Q: An exposed phenylalanine on a beta strand marks this site on bacterial ribosome hibernation promoting factor.

The target is: MKLQMYSVNFDASEQLNAFIQQRVNKLETFYDRIIDGEVFMKDNGSQGGTDNKEVEIRLFVPGSTLFSQENADSFEAAADAAVDAMRRQLKRHKEKQATH

The starting nanobody is: EVQLVESGGGVVQPGGSLRLSCAASGFTYSDYTTYWYRQAAGIERELIAYISKNGLIKYVDSVKGRFTISRDNSENTMYLQMNSLRAEDTGLYYCARLQPSRPRSGELIDLIDHWGQGTLVTVSS

Computed backbone of the complex, before any changes:
Amino acid sequence: MKLQMYSVNFDASEQLNAFIQQRVNKLETFYDRIIDGEVFMKDNGSQGGTDNKEVEIRLFVPGSTLFSQENADSFEAAADAAVDAMRRQLKRHKEKQATH
Amino acid sequence: EVQLVESGGGVVQPGGSLRLSCAASGFTYSDYTTYWYRQAAGIERELIAYISKNGLIKYVDSVKGRFTISRDNSENTMYLQMNSLRAEDTGLYYCARLQPSRPRSGELIDLIDHWGQGTLVTVSS
Repeated sequence: MKLQMYSVNFDASEQLNAFIQQRVNKLETFYDRIIDGEVFMKDNGSQGGTDNKEVEIRLFVPGSTLFSQENADSFEAAADAAVDAMRRQLKRHKEKQATH
Repeated sequence: EVQLVESGGGVVQPGGSLRLSCAASGFTYSDYTTYWYRQAAGIERELIAYISKNGLIKYVDSVKGRFTISRDNSENTMYLQMNSLRAEDTGLYYCARLQPSRPRSGELIDLIDHWGQGTLVTVSS
């Protein structure tokens, strides 16, 4: 899918961007009507201890915008958690369309 | 207390322009992702544009090229410049702020923690 990626307070590597792109692309296997998406990555540094890598995902779908945001000790772990949360939101959205 | 107050709505002919404002108090726009939504009669509120806490801007396809979202941080105000207005743009326009809490997920509209009261835009043919 078309995915715009943004990073704040750090430069995301090509490897990290590819990792996230691959994980987000797999969401299309659960729902084939995704219009496009955005990923936002922020390094919060030492503010408040652990889990200071933030990943947000927005997916634009017919009738709604789906959102997930997770924090972890690495961007890869935060991205995996955000993708897992997004998969659950896509399942709920697909079920709403099927029954209503 | 957090408040969002929309203004600038009115009646305009097709092809006309309006500029909406959303004055904020109780928070700083640069710290939050904020949205413009609209609601036509009998229809659910729909997202039309947003500007993220990091200055990223997105529009839905139906308004892209006609509407421009912006912020003035010195006035703590968000704007929506609406050009080439059409009858289908008629509705109540709301500004909205994404909740600050983490972690979160869900439909975006359910994650809004503050809404303005809305300003009415009528495009009469």

How do they meet?

A: All structures and binding effects here are predictions, not experimental results. With each chain numbered sequentially, the binder's CDR3 pairs its backbone with target T65, F67 and Q69, while CDR2 covers the sheet around target F40.

Q: What comes of L to Y at position 56 in CDR2, with P to S at position 103 in CDR3?

A: The predicted effect is strongly negative. Binder L56 originally rests on target Y6 and F40, and P103 on target E70. The variant cannot be placed reliably, so contacts cannot apportion blame.

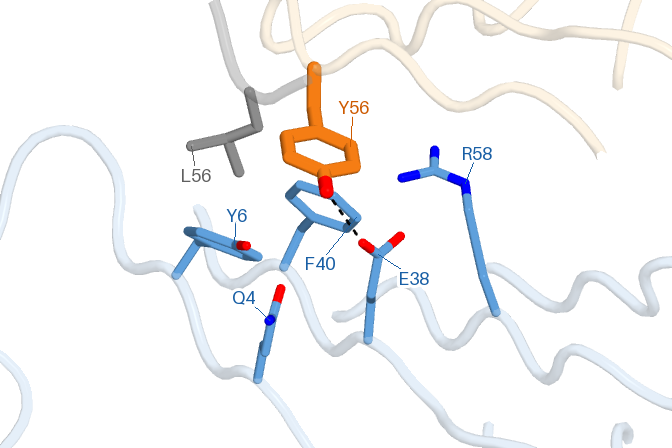
L to Y at position 56 near target Y6 and F40, with the old side chain gray, the new orange and target residues blue. Throughout, dashed lines are the polar contacts of just the one model drawn; the description keeps to bonds found in a majority of the models.

Q: And L to I at position 98, E to R at 107 and L to I at 108, all in CDR3?

A: Together they are predicted to be neutral. Contact with target F67 is lost at 98 and gained at 108. Binder R107 faces target K96 with like charge instead of a salt bridge, while binder R104 gains a bridge to target E70, perhaps compensating. The start remains the working design.

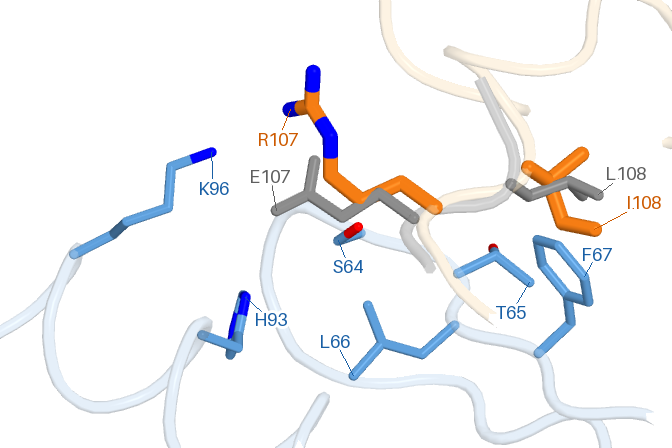
E to R at position 107 and L to I at 108, near target T65, F67 and K96.

Q: What about L to F at position 56 and K to Y at 58 in CDR2, plus S to D at 105 in CDR3?

A: This variant is inferior by the score. It replaces the lysine that pairs with target D36 and the serine lying against target S68, but its placement is too uncertain to explain the result.

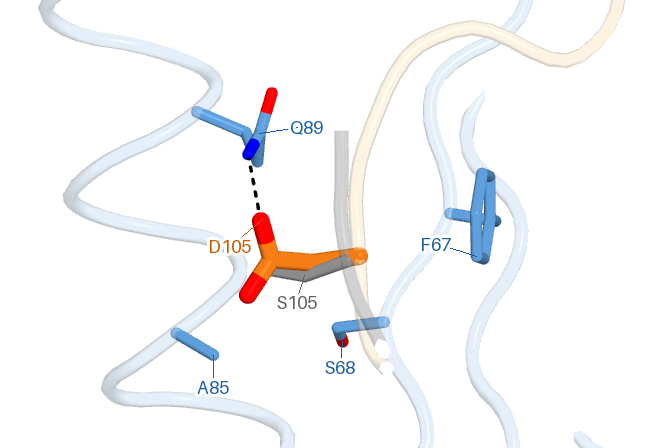
S to D at position 105, near target S68 and Q89.

Q: How does L to I at position 98 fare with P to L at 103?

A: The pair is predicted to be highly deleterious. The original side chains touch target F67 and E70, respectively, and no dependable arrangement emerges for their replacements.

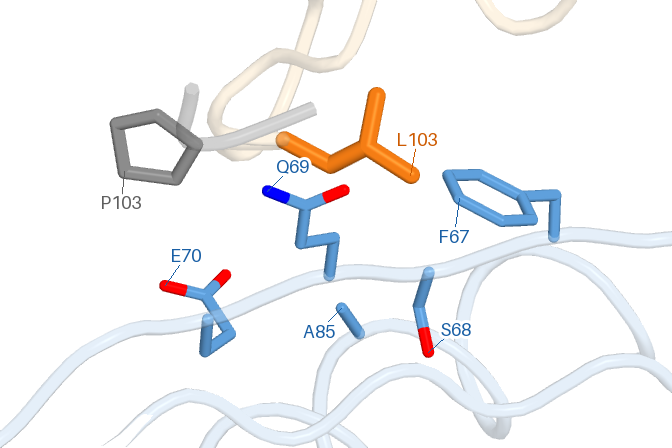
P to L at position 103, overlaid on the earlier pose near target Q69 and E70.

Q: What of T to D at position 33 in CDR1, with L to Y at 56?

A: The predicted effect is positive, and this becomes the working design. Binder T33 only grazes target R58, whereas D33 forms a salt bridge with it, despite nearby target E56. Binder Y56 keeps leucine's contacts with target Y6 and F40. Charge pairing and aromatic packing may both help; this variant does not separate them.

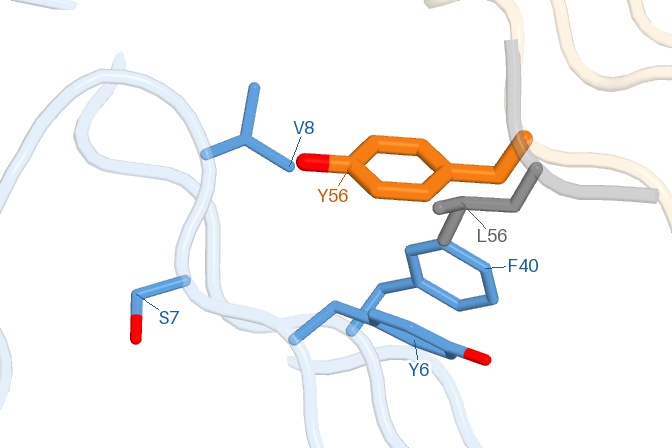
L to Y at position 56, near target Y6, V8 and F40.

Q: And P to S at position 103 alone?

A: It is far inferior by the score. Proline brushes target Q69 and E70, while serine finds no stable partner. The binder shifts and loses its backbone hydrogen bonds to target F67 and Q69, suggesting that proline's rigid ring supports the loop in this sequence context.

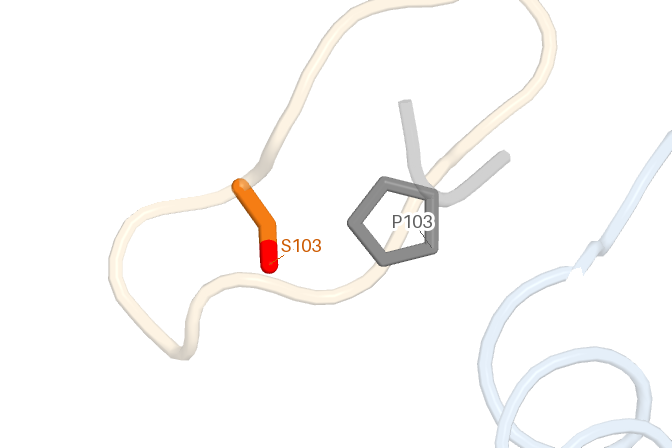
P to S at position 103, with the old binder overlaid on the new pose.

Q: What does N to I at position 54 in CDR2 do?

A: The mutation is predicted to be neutral and is not kept. Isoleucine retains asparagine's contact with target V8 and also reaches target F40, but the extra hydrophobic contact brings no evident gain.

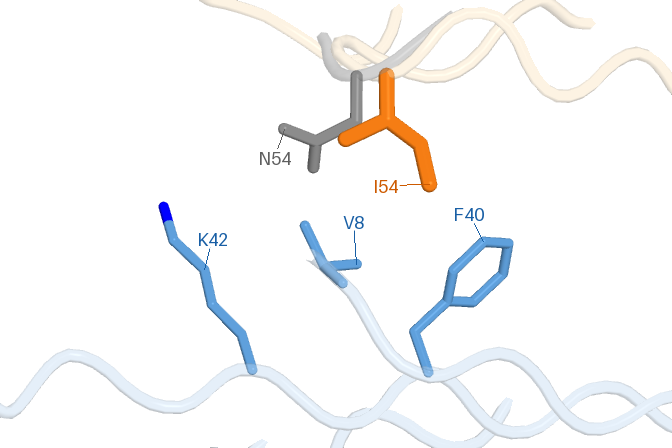
N to I at position 54, near target V8, F40 and K42.

Q: How about N to E at position 54, K to H at 58 and P to R at 103?

A: Their predicted effect is strongly negative. Histidine, shorter and mostly uncharged, would poorly replace lysine's salt bridge to target D36, and the loop loses its proline. Without a trustworthy pose, the cause stays open.

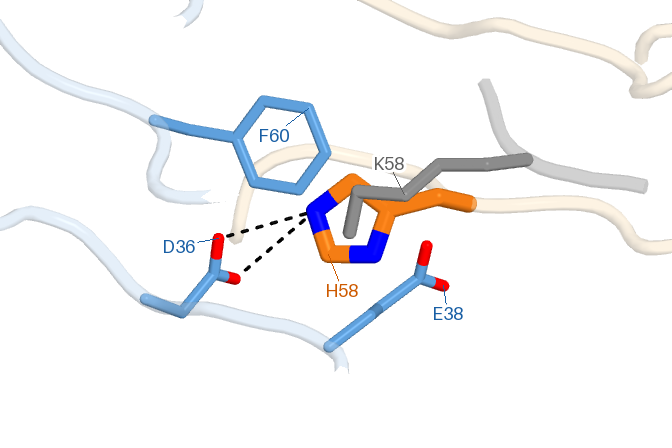
K to H at position 58, near target D36, E38 and F60.

Q: And Y to K at position 50 in CDR2?

A: That is predicted to be severely deleterious. The tyrosine hydrogen-bonds to target E38 and leans on target R58. Lysine might repel that arginine, though the modelled complex is too uncertain to show it.

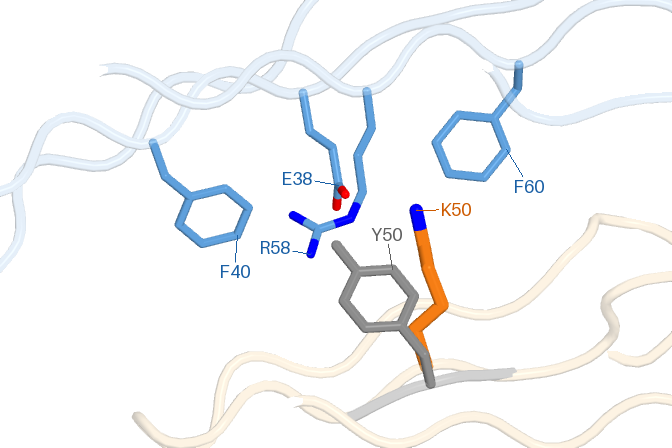
Y to K at position 50, overlaid on the earlier pose near target E38 and R58.

Q: What follows from G to M at position 106 in CDR3?

A: By the score, it is far inferior. Glycine pairs backbone to backbone with target F67, and the methionine variant has no reliable placement. A bulky side chain plausibly obstructs that close approach or alters the loop's shape.

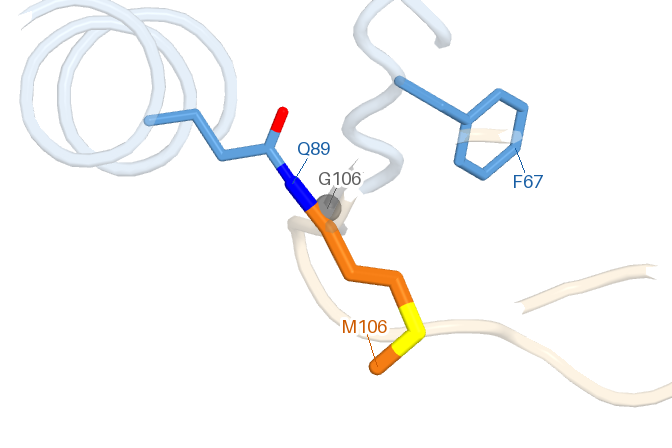
G to M at position 106, near target F67 and Q89.

Q: What about K to F at position 58, with R to K at 104 and E to D at 107 in CDR3?

A: The predicted effect is negative. The old residues' salt bridges to target D36, E56 and K96 disappear as the binder shifts. Binder F58 still touches target F60, K104 pairs with target E70, and D107 hydrogen-bonds to target S64, apparently without making up the loss.

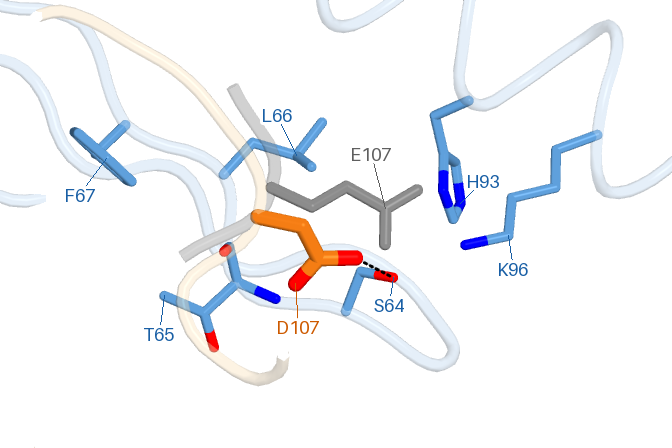
E to D at position 107, near target S64, L66 and K96.

Q: And N to D at position 54, Y to R at 56 and L to F at 98?

A: This combination is predicted to be highly deleterious. Contact with target V8 is lost at 54. Binder R56 leaves target Y6 and pairs with target E56, but approaches the like-charged target R58, which binder F98 now touches. The binder moves and loses its backbone bond to target Q69, with no single mutation clearly responsible.

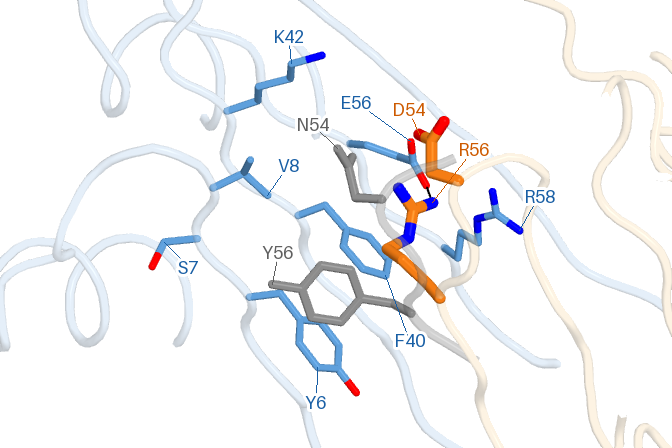
Y to R at position 56 and N to D at 54, near target V8, F40, E56 and R58.

Q: How does S to T at position 52 in CDR2 fare?

A: It is superior by the score and joins the working design. Serine has no lasting contact, whereas threonine packs against target F40, probably thanks to its extra methyl group. Binder Y50 also gains a hydrogen bond to target R58, though binder L98 leaves target F67.

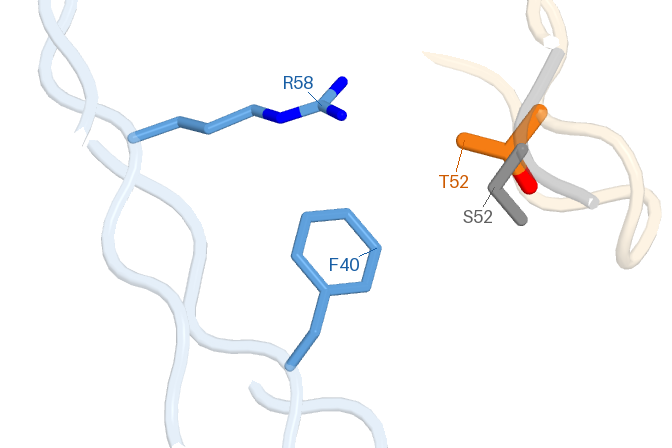
S to T at position 52, near target F40 and R58.

Q: And N to E at position 54 by itself?

A: The mutation is predicted to be beneficial and is carried forward. Asparagine hardly reaches target V8, while glutamate lies against it and forms a salt bridge with target K42. Length combined with negative charge seems to suit this spot.

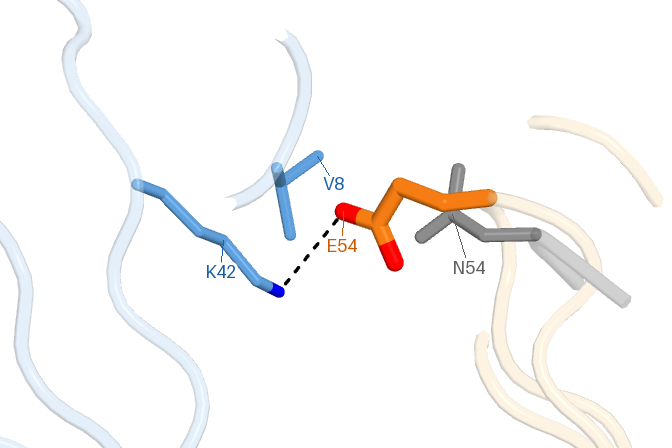
N to E at position 54, near target V8 and K42.

Q: What happens with D to L at position 33?

A: The predicted effect is strongly negative. Leucine only skims target R58, where aspartate makes a salt bridge, and binder L98 and R104 lose their packing against target F67. The bridge appears to outweigh any repulsion from target E56.

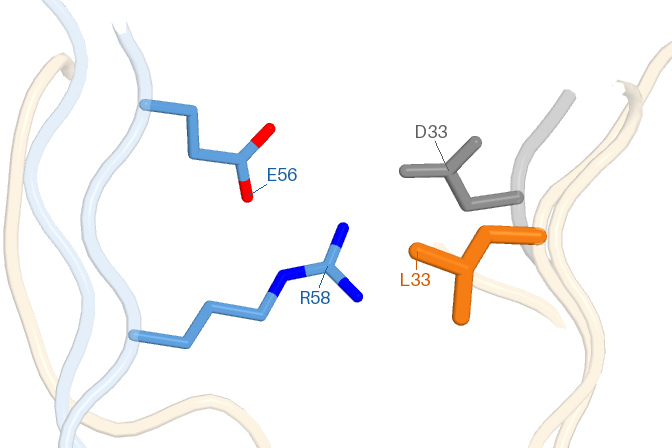
D to L at position 33, near target E56 and R58.

Q: What of Y to E at position 50, with Q to P at 99 and P to S at 103 in CDR3?

A: The variant is superior by the score and becomes the working design. Binder E50 trades tyrosine's hydrogen bond to target E38 for a salt bridge with target R58, despite E38's like charge. Binder S103 now hydrogen-bonds to target E70. Position 99 has no steady contact either way, but proline there might brace the loop and make S103 tolerable. The credit belongs to the set.

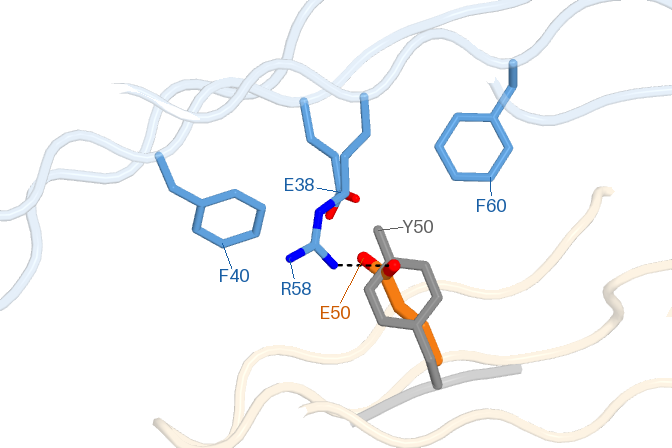
Y to E at position 50, near target E38 and R58.

Q: And D to G at position 33, K to E at 53 in CDR2 and S to E at 103?

A: These are predicted to be very deleterious. Binder E53 turns a like-charge encounter with target K42 into a salt bridge. However, G33 gives up the bridge to target R58, and E103 swaps a hydrogen bond for acidic neighbors, target D51 and E70. Either cost could dominate.

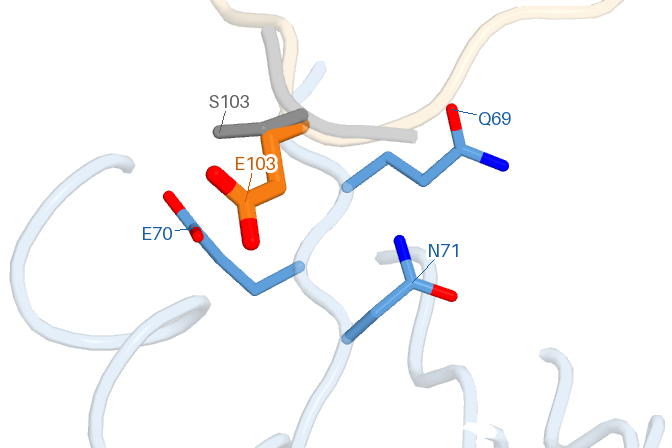
S to E at position 103, near target Q69, E70 and N71.

Q: How about S to Q at position 103?

A: The predicted effect is neutral, so serine stays. Glutamine keeps the hydrogen bond to target E70 and adds packing there, with no apparent advantage.

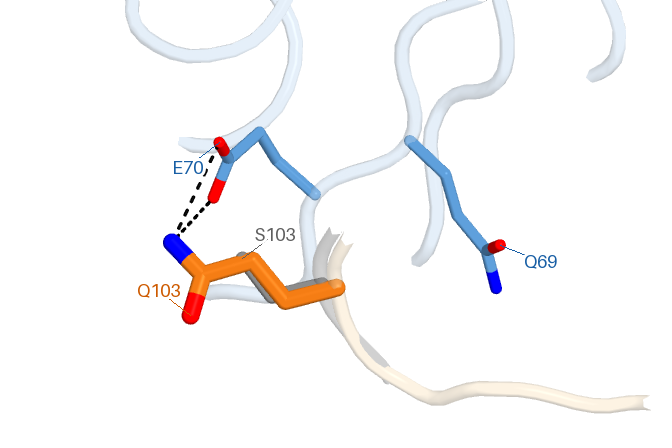
S to Q at position 103, near target Q69 and E70.

Q: Which design comes out best overall?

A: The one carrying D33, E50, T52, E54, Y56, P99 and S103 is far superior to the start by the score, and its interface is confidently predicted.

Its sequence is: EVQLVESGGGVVQPGGSLRLSCAASGFTYSDYDTYWYRQAAGIERELIAEITKEGYIKYVDSVKGRFTISRDNSENTMYLQMNSLRAEDTGLYYCARLPPSRSRSGELIDLIDHWGQGTLVTVSS

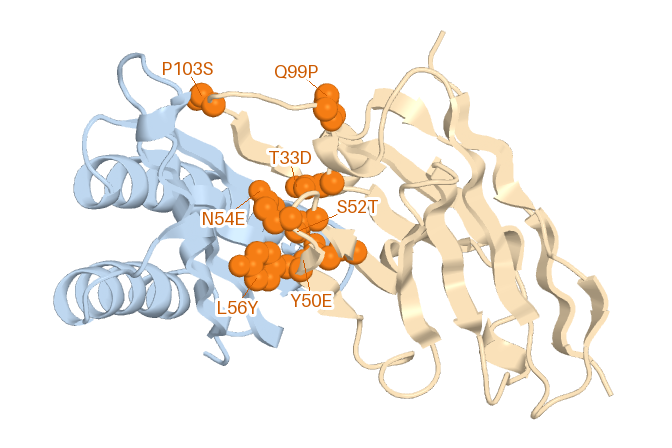
The final complex, with the target pale blue, the binder pale orange and side chains that differ from the start as orange spheres.

Q: What does this target want from a binder?

A: The predictions favor acidic residues at binder 33 and 50 around target R58, with firmer evidence for 33, and glutamate at 54 beside target K42. They favor threonine at 52 against target F40, accompanied by tyrosine at 56 over target Y6 and F40. Binder K58 and E107 retain salt bridges to target D36 and K96, although neither is varied alone.

In CDR3, they favor keeping the backbones of R104, G106 and L108 paired with the target strand, with serine or glutamine at 103 when E50 and P99 are present. They disfavor bulk at 106, lysine at 50, losing the acid at 33, and removing P103 without accompanying changes.